# Fitting a nanobody to the GIY-YIG domain of SLX1

An exposed β-strand beside a hydrophobic patch poses a double chemical problem. The strand's backbone needs hydrogen-bond partners in the proper register, while the nearby nonpolar side chains need a complementary surface to shield them from water. Here such a site lies on the GIY-YIG domain of the structure-specific endonuclease subunit SLX1 homolog from *Drosophila sechellia*, and the binder is a nanobody. All structures and outcomes below are computed rather than measured, so real binding may differ.

Target sequence: HFYGVYLLCSQSLDPRYRGKCYVGFTVNPKRRIRQHNLGCDFGGARKTSRKGPWLMVMIVHGFPNNTVALQFEWAWQQPSLSTRLKM

Starting nanobody: DVQLVESGGGLVQPGGSLRLSCAASGRTFSTLNFGWFRQAPGKEREFVVAIFSNGIILDAVSLEGRFTISRDNAKNTVYLQINSLRPEDTAVYYCASAPNLDIISAVFPELWDYWGQGTLVTVSS

Structure prediction before any mutation:
Amino acid sequence: HFYGVYLLCSQSLDPRYRGKCYVGFTVNPKRRIRQHNLGCDFGGARKTSRKGPWLMVMIVHGFPNNTVALQFEWAWQQPSLSTRLKM
Amino acid sequence: DVQLVESGGGLVQPGGSLRLSCAASGRTFSTLNFGWFRQAPGKEREFVVAIFSNGIILDAVSLEGRFTISRDNAKNTVYLQINSLRPEDTAVYYCASAPNLDIISAVFPELWDYWGQGTLVTVSS
């Protein structure tokens, strides 16, 4: 089973959004980036809607189950708690 | 100290496959994190993929899943399987290792403690 935690970066030409990042979880990275770039009406997320196009730049995987992956996603979204990301 | 020796580089045609090896010695292999980087002529060293001692993998998505890292604890060896090779994959490939490394920090070459001498992969154009 594939459990991936990924980082998106906005490639928007709008200065408000260019370079903005989003961390998410997926079992299907190709489908998920497509959803984000189509917007929330097509299965994307509200936080990424209309701030695209998005580029998925990194993905962390190999988690034993989705619970561990979701814990990693939460920790990545909280940089002040980054000690949870140390190996 | 850890010593890393890469092998398996060579000349390949586009669309081909190649497996690089990184033999490690000097510390308990299973406790180490490993990464692959590459450096094309005139460019900075670029992160490819990393595998951590707990089995977690960090991939650079721009490489489209064509690069697969694995480790064999019995042989103290890390592998890089490269599929669907393209001329832009031409580079010197370096194996790196570190006993302690944050997963997200693995993309930064300066945070890895040990490096091999590299192995050249050339993809004909």
């Amino acid at each position: 089973h594939f459990y991936g935690v990924y980082l998106l970066c906005s490639q928007s030409l709008d200065p408000r959004y260019r370079g903005k990042c989003y961390v998410g979880f997926t079992v299907n990275p190709k489908r998920r980036i497509r959803q984000h770039n189509l917007g929330c009406d097509f299965g994307g997320a509200r936080k990424t809607s209309r701030k695209g196009p998005w580029l998925m730049v990194m993905i962390v995987h190999g988690f034993p189950n989705n619970t561990v992956a979701l814990q990693f996603e939460w920790a990545w979204q909280q940089p002040s708690l980054s000690t949870r990301l140390k190996m | 100290d850890v010593q890393l020796v890469e092998s398996g580089g060579g000349l390949v045609q586009p669309g081909g496959s190649l497996r690089l090896s990184c033999a490690a010695s000097g510390r308990t292999f299973s406790t180490l994190n490993f990464g692959w980087f590459r450096q094309a002529p005139g460019k900075e060293r670029e992160f490819v993929v990393a595998i951590f001692s707990n089995g977690i993998i960090l991939d650079a998505v721009s490489l489209e899943g064509r690069f697969t890292i694995s480790r064999d604890n019995a042989k103290n060896t890390v592998y890089l399987q490269i599929n669907s090779l393209r001329p832009e994959d031409t580079a010197v490939y370096y194996c790196a290792s570190a006993p302690n490394l944050d997963i997200i920090s693995a993309v930064f070459p300066e945070l890895w403690d040990y490096w091999g001498q590299g192995t050249l992969v050339t993809v004909s154009s």

Residues are numbered sequentially along each chain, not by an antibody scheme.

In the starting model, the nanobody's Ile57 and Asp59 in CDR2, with framework Val61, form backbone hydrogen bonds to target His61, Ile59 and Val57, respectively. Binder Ile56 and Leu58 rest against target Phe63 and Met58. From CDR3, Ile103 and Ile104 cover a patch formed by target Val60, Phe72, Trp76 and Leu85. Every mutation is in the nanobody, and each design is compared with the parent sequence, the best one up to that point.

## 1. Positions 52, 102 and 103

Mutating phenylalanine 52 to leucine, aspartate 102 to glutamate and isoleucine 103 to valine gives a large predicted loss. Of the original residues, only Ile103 has steady contacts, with target Val60 and Phe72, and the variant cannot be placed reliably. Shortening this side chain may leave the patch underfilled, although the other mutations could contribute.

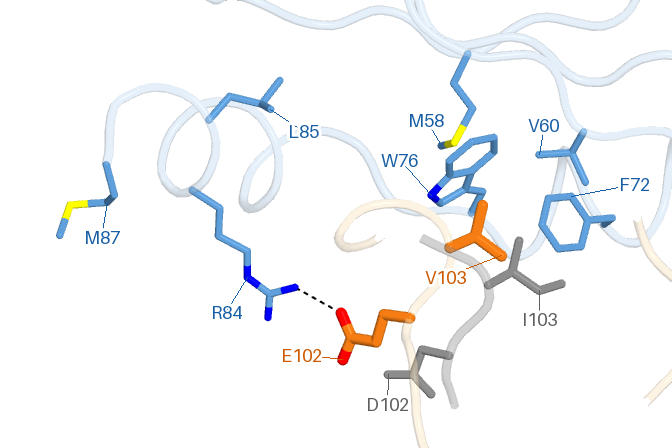
Isoleucine 103 to valine and aspartate 102 to glutamate, with old side chains gray, new ones orange, and target residues including Val60, Phe72 and Leu85 blue. In every panel, a dashed line is a polar contact in that particular model; the discussion ignores those that don't recur across predictions.

## 2. Positions 101 and 102

Changing leucine 101 to glycine and aspartate 102 to serine is predicted to be tolerated, with essentially no change. Neither original CDR3 residue engages the target steadily. Gly101 only grazes target Lys86 and Met87, as Ser102 does Leu85 and Lys86, so little seems to be lost or added. The parent sequence is retained.

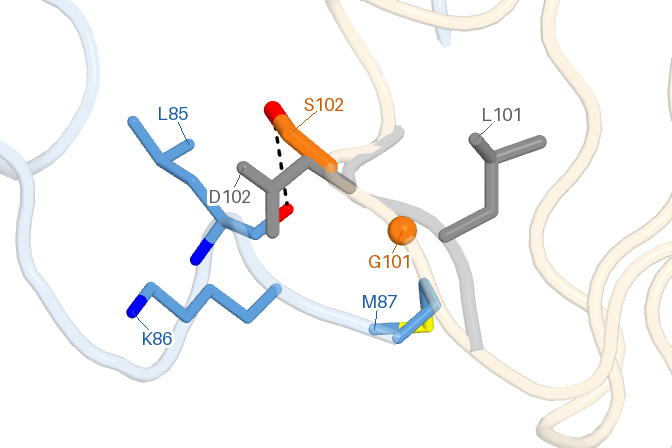
Leucine 101 to glycine and aspartate 102 to serine beside target Leu85, Lys86 and Met87.

## 3. Positions 59 and 102

With aspartate 59 to tyrosine and aspartate 102 to tyrosine, the nanobody is predicted to bind far more weakly. Asp59 pairs with the backbone of target Ile59 and also hydrogen-bonds to target His61. The variant has no dependable placement, perhaps because a bulky ring suits this polar contact poorly, though the effect of Tyr102 cannot be separated.

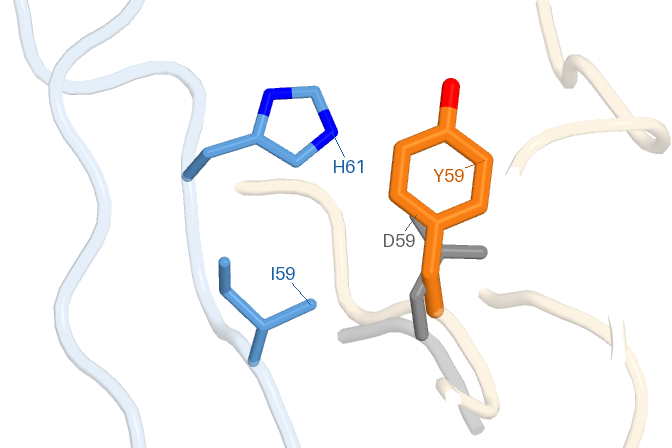
Aspartate 59 to tyrosine near target Ile59 and His61.

## 4. Positions 105 and 111

Serine 105 to glycine with leucine 111 to glutamate is predicted to be damaging. Neither CDR3 position has a steady target partner in the parent sequence, and the new complex is uncertain, so contacts do not explain the loss. An effect on the loop's own shape is possible.

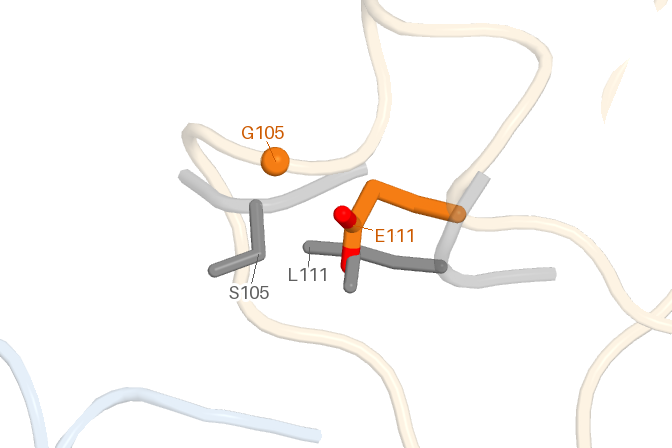
Serine 105 to glycine and leucine 111 to glutamate, with no target residue close enough to draw.

## 5. Positions 58 and 104

This design combines leucine 58 to tyrosine with isoleucine 104 to valine and is predicted to bind much worse. Leu58 originally meets target Met58, while Ile104 nestles among target Phe72, Trp76 and Leu85. No convincing arrangement emerges after mutation. Tyrosine may crowd the strand, or valine may cover too little of the aromatic patch.

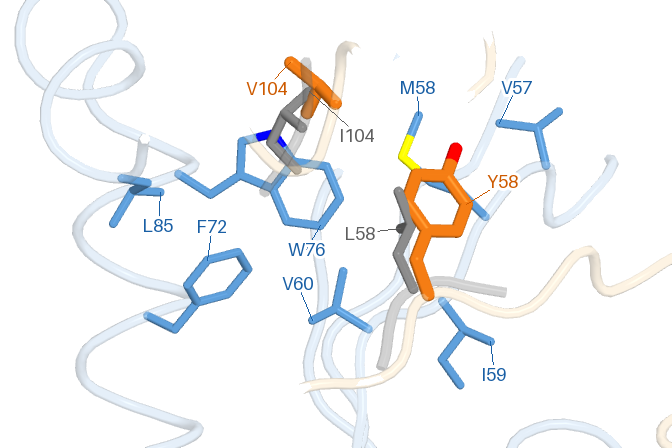
Leucine 58 to tyrosine and isoleucine 104 to valine, with target Met58, Phe72, Trp76 and Leu85.

## 6. Positions 58, 103 and 104

Leucine 58 to valine, isoleucine 103 to leucine and isoleucine 104 to valine together produce a large predicted loss. The original side chains touch target Met58, Val60, Phe72, Trp76 and Leu85, and their replacements cannot be located with confidence. Since all remain aliphatic, the result suggests that length and branching matter as well as hydrophobicity.

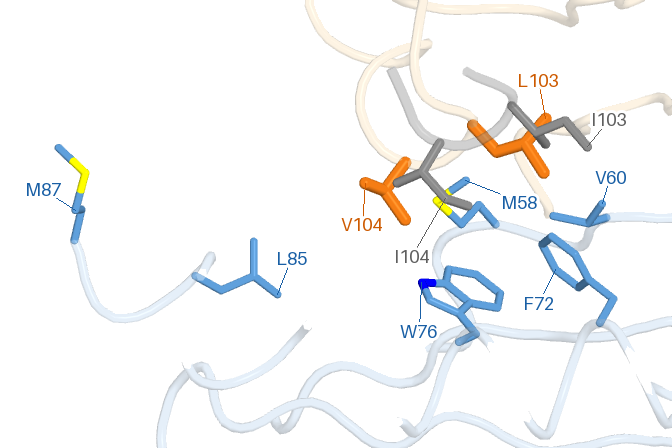
Isoleucine 103 to leucine and isoleucine 104 to valine near target Val60, Phe72, Trp76 and Leu85.

## 7. Positions 57 and 59

Mutating isoleucine 57 to leucine and aspartate 59 to glutamine is predicted to weaken binding. Both original residues pair with the target strand and contact its His61, whereas the variant's binding mode is unresolved. The backbone groups remain available, so altered side-chain shape or the loss of aspartate's charge is a plausible cause.

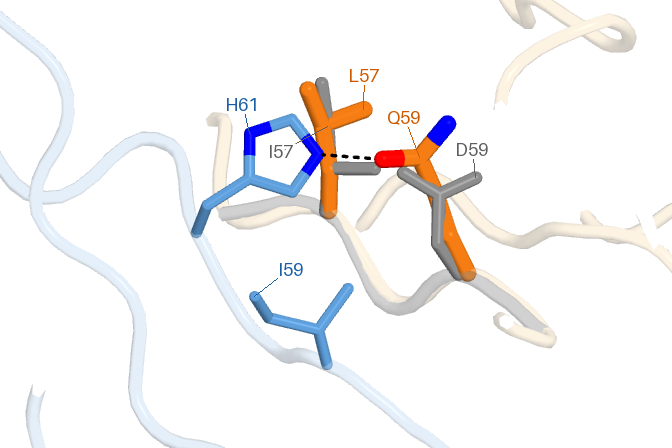
Isoleucine 57 to leucine and aspartate 59 to glutamine beside target Ile59 and His61.

## 8. Positions 57 and 102

Isoleucine 57 to aspartate with aspartate 102 to threonine is predicted to be severely damaging. Ile57 lies against target His61, while Asp102 has no steady partner. The variant finds no reliable fit. A short carboxylate may cover the histidine ring poorly, and aspartate generally disfavors β-strands, but this design does not isolate it.

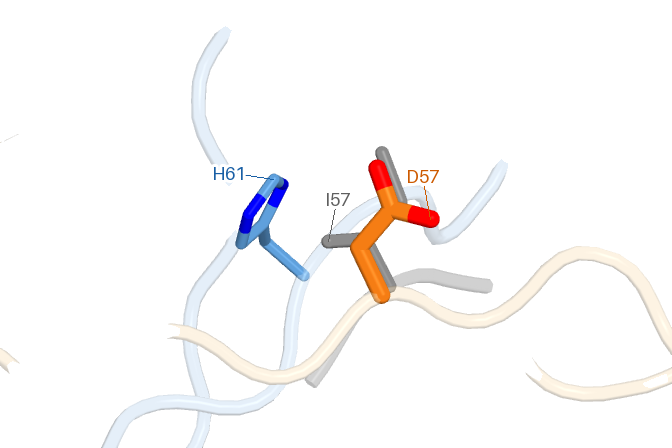
Isoleucine 57 to aspartate next to target His61.

## 9. Positions 55, 56 and 103

Changing glycine 55 to asparagine, isoleucine 56 to glycine and isoleucine 103 to leucine brings a large predicted loss. In the parent sequence, Gly55 skims target His61 and Gly62, Ile56 meets Phe63, and Ile103 meets Val60 and Phe72. The new contacts are uncertain. Removing the side chain at 56 probably sacrifices packing, and the other mutations may disturb the CDR2 turn or the fit of CDR3.

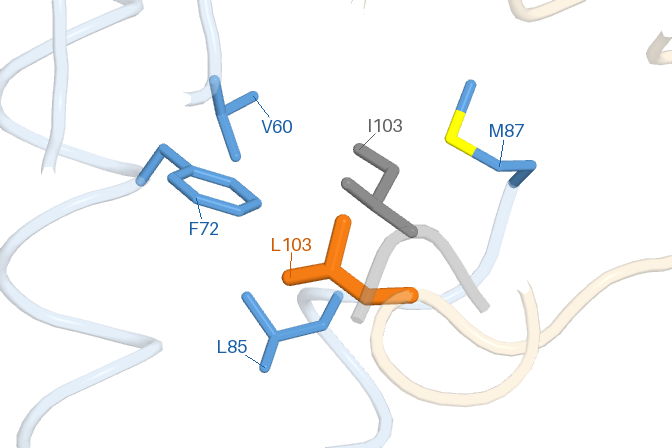
Isoleucine 103 to leucine, laid onto the earlier design's pose, with target Val60, Phe72, Leu85 and Met87.

## 10. Positions 58 and 103

A design carrying leucine 58 to valine and isoleucine 103 to phenylalanine is predicted to bind far worse. The former contacts with target Met58, Val60 and Phe72 give way to an ill-defined complex. Phenylalanine may not fit the space that isoleucine occupies, and valine may fall short of Met58.

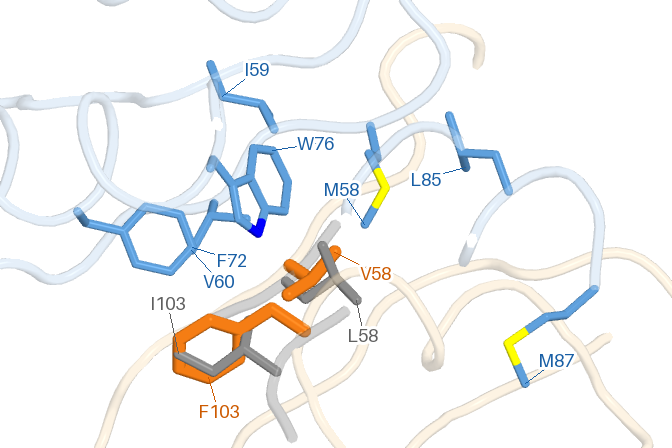
Leucine 58 to valine and isoleucine 103 to phenylalanine near target Met58, Val60 and Phe72.

## 11. Positions 59 and 102

Aspartate 59 to tryptophan and aspartate 102 to glutamate cause a large predicted loss. The model no longer positions the nanobody reliably. As with tyrosine in design 3, an aromatic residue replaces the small polar partner of target His61, which suggests a mismatch at 59, although both designs also alter 102.

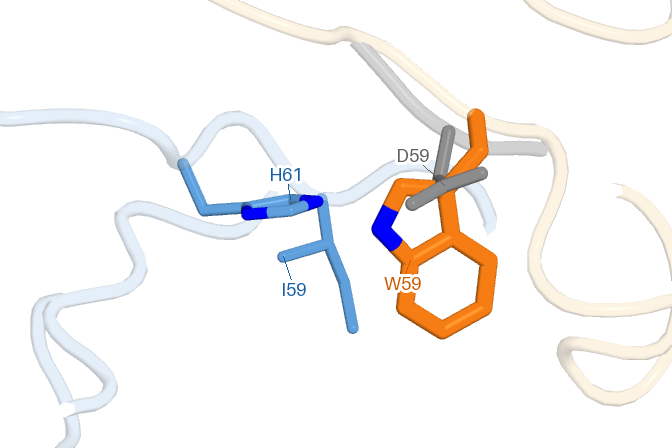
Aspartate 59 to tryptophan beside target Ile59 and His61.

## 12. Positions 52, 56 and 103

With phenylalanine 52 to leucine, isoleucine 56 to valine and isoleucine 103 to threonine, binding is predicted to be much weaker. No trustworthy complex shows what becomes of the contacts from Ile56 to target Phe63, or from Ile103 to target Val60 and Phe72. Threonine keeps isoleucine's branching but brings a hydroxyl to a nonpolar surface, one possible cost among several.

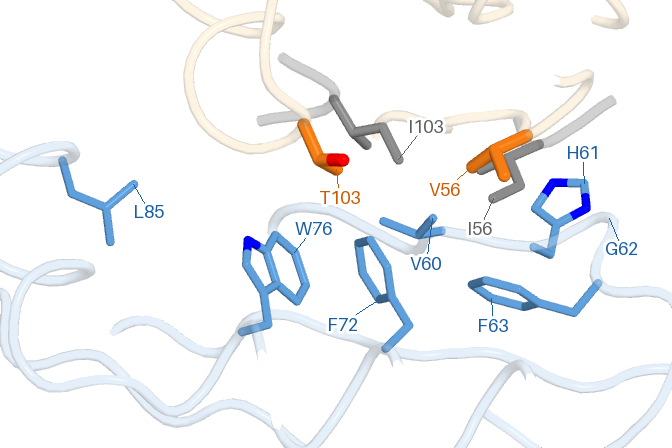
Isoleucine 56 to valine and isoleucine 103 to threonine, with target Val60, Phe63 and Phe72.

## 13. Positions 57, 102 and 105

Mutating isoleucine 57 to arginine, aspartate 102 to asparagine and serine 105 to arginine gives a predicted gain. Arg57 preserves both the backbone bond and the packing with target His61. Asn102 now leans on target Leu85, while position 105 still lacks a steady partner. Elsewhere, binder Asp59 settles against His61, and binder Leu101 and Ile103 gain backbone hydrogen bonds to target Met87 and Leu85, respectively.

This pairing of CDR3 with the target loop plausibly underlies the gain, though no single mutation can be credited. All three are carried forward in the new parent sequence.

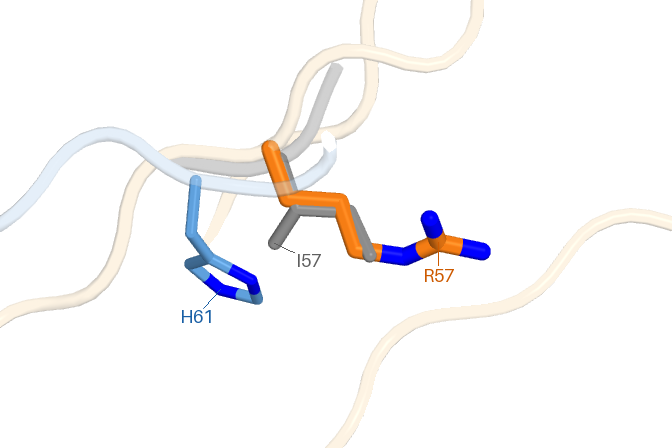
Isoleucine 57 to arginine next to target His61.

## 14. Positions 33, 57 and 101

Asparagine 33 to aspartate, arginine 57 to aspartate and leucine 101 to glutamine are together predicted to be severely damaging. Beforehand, Asn33 in CDR1 brushes target Met87, Leu101 bonds to that residue's backbone, and Arg57 lies along target His61. Afterward, the placement is doubtful. The result echoes design 8 in suggesting that aspartate suits position 57 poorly, but added polarity near Met87 could also matter.

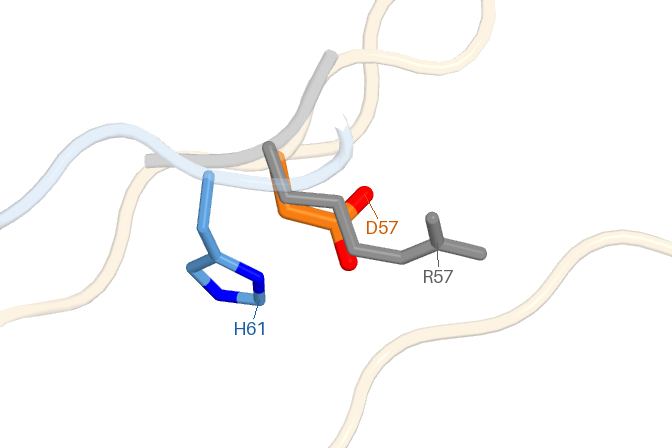
Arginine 57 to aspartate beside target His61.

## 15. Positions 56 and 101

With isoleucine 56 to leucine and leucine 101 to isoleucine, the nanobody is predicted to bind more tightly. Whereas Ile56 touches only target Phe63, Leu56 also reaches Val60, Gly62 and Phe72. Ile101 keeps the backbone bond to target Met87. Leucine branches farther from the backbone, which may help it fill the space between strand and helix, although the mutations are not tested separately. Both enter the parent sequence.

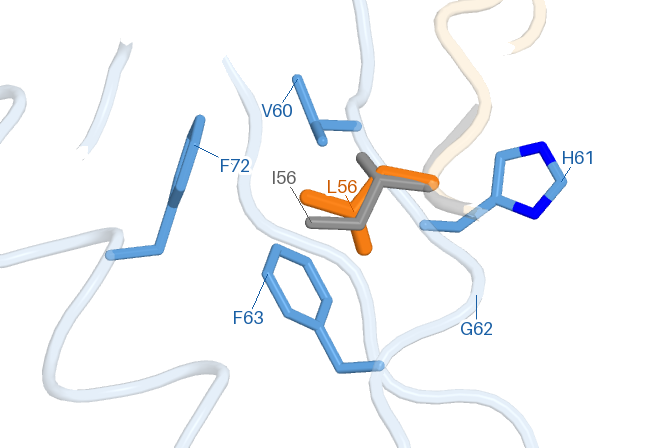
Isoleucine 56 to leucine among target Val60, Gly62, Phe63 and Phe72.

## 16. Positions 57 and 59

Changing arginine 57 to valine and aspartate 59 to methionine yields a predicted loss. Val57 retains the backbone bond and packing with target His61. Met59 still pairs with target Ile59 but loses aspartate's hydrogen bond and packing with His61. Those missing contacts are a likely cause, though removing arginine may contribute. The parent sequence stands.

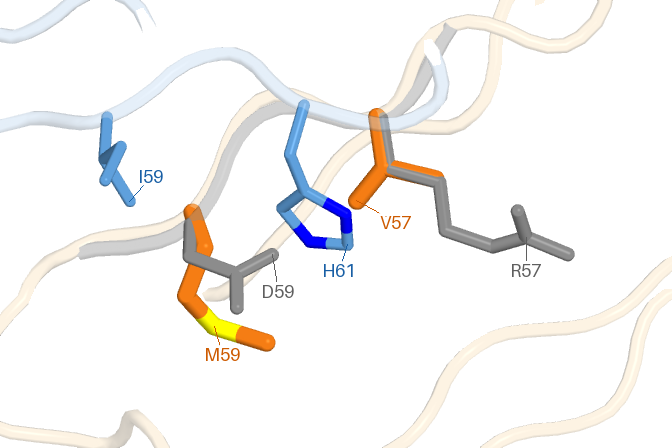
Arginine 57 to valine and aspartate 59 to methionine near target Ile59 and His61.

## The resulting nanobody

Design 15 is the best overall and is predicted to bind far better than the starting nanobody, with moderate confidence in its modelled interface. It carries Leu56, Arg57, Ile101, Asn102 and Arg105.

Final sequence: DVQLVESGGGLVQPGGSLRLSCAASGRTFSTLNFGWFRQAPGKEREFVVAIFSNGLRLDAVSLEGRFTISRDNAKNTVYLQINSLRPEDTAVYYCASAPNINIIRAVFPELWDYWGQGTLVTVSS

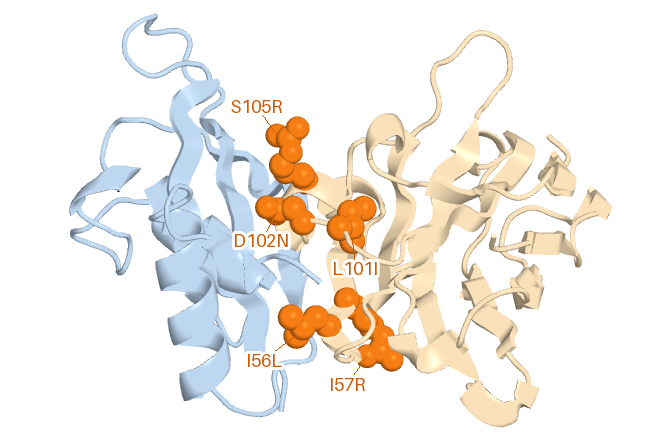
The whole final complex, with the target pale blue, the binder pale orange and side chains that differ from the start as orange spheres.

## What this target asks of a binder

The predictions favor backbone pairing on either side of a closely fitted hydrophobic center. Binder positions 57, 59 and 61 pair with the target strand, while 101 and 103 pair with the loop bearing target Leu85 and Met87. Along the strand, the favored combination is arginine at 57, long enough to lie against target His61, and a compact aspartate at 59 to hydrogen-bond with it. Binder Val61, never varied, covers target Met56 through Ile59. At the loop, binder Asn102 meets Leu85, and binder Phe52 and Asn54 rest against Met87.

In the center, the models favor aliphatic side chains of particular shapes: leucine at binder positions 56 and 58 and isoleucine at 103 and 104, together covering target Met58, Val60, Phe63, Phe72, Trp76 and Leu85.

Because the mutations come in combinations, each preference remains an inference. With that limit, the predictions argue against aspartate at binder position 57, larger and especially aromatic residues at 59, and glycine at 105 combined with glutamate at 111. They also disfavor even conservative replacements at 58, 103 and 104, where every design tried shows a large predicted loss.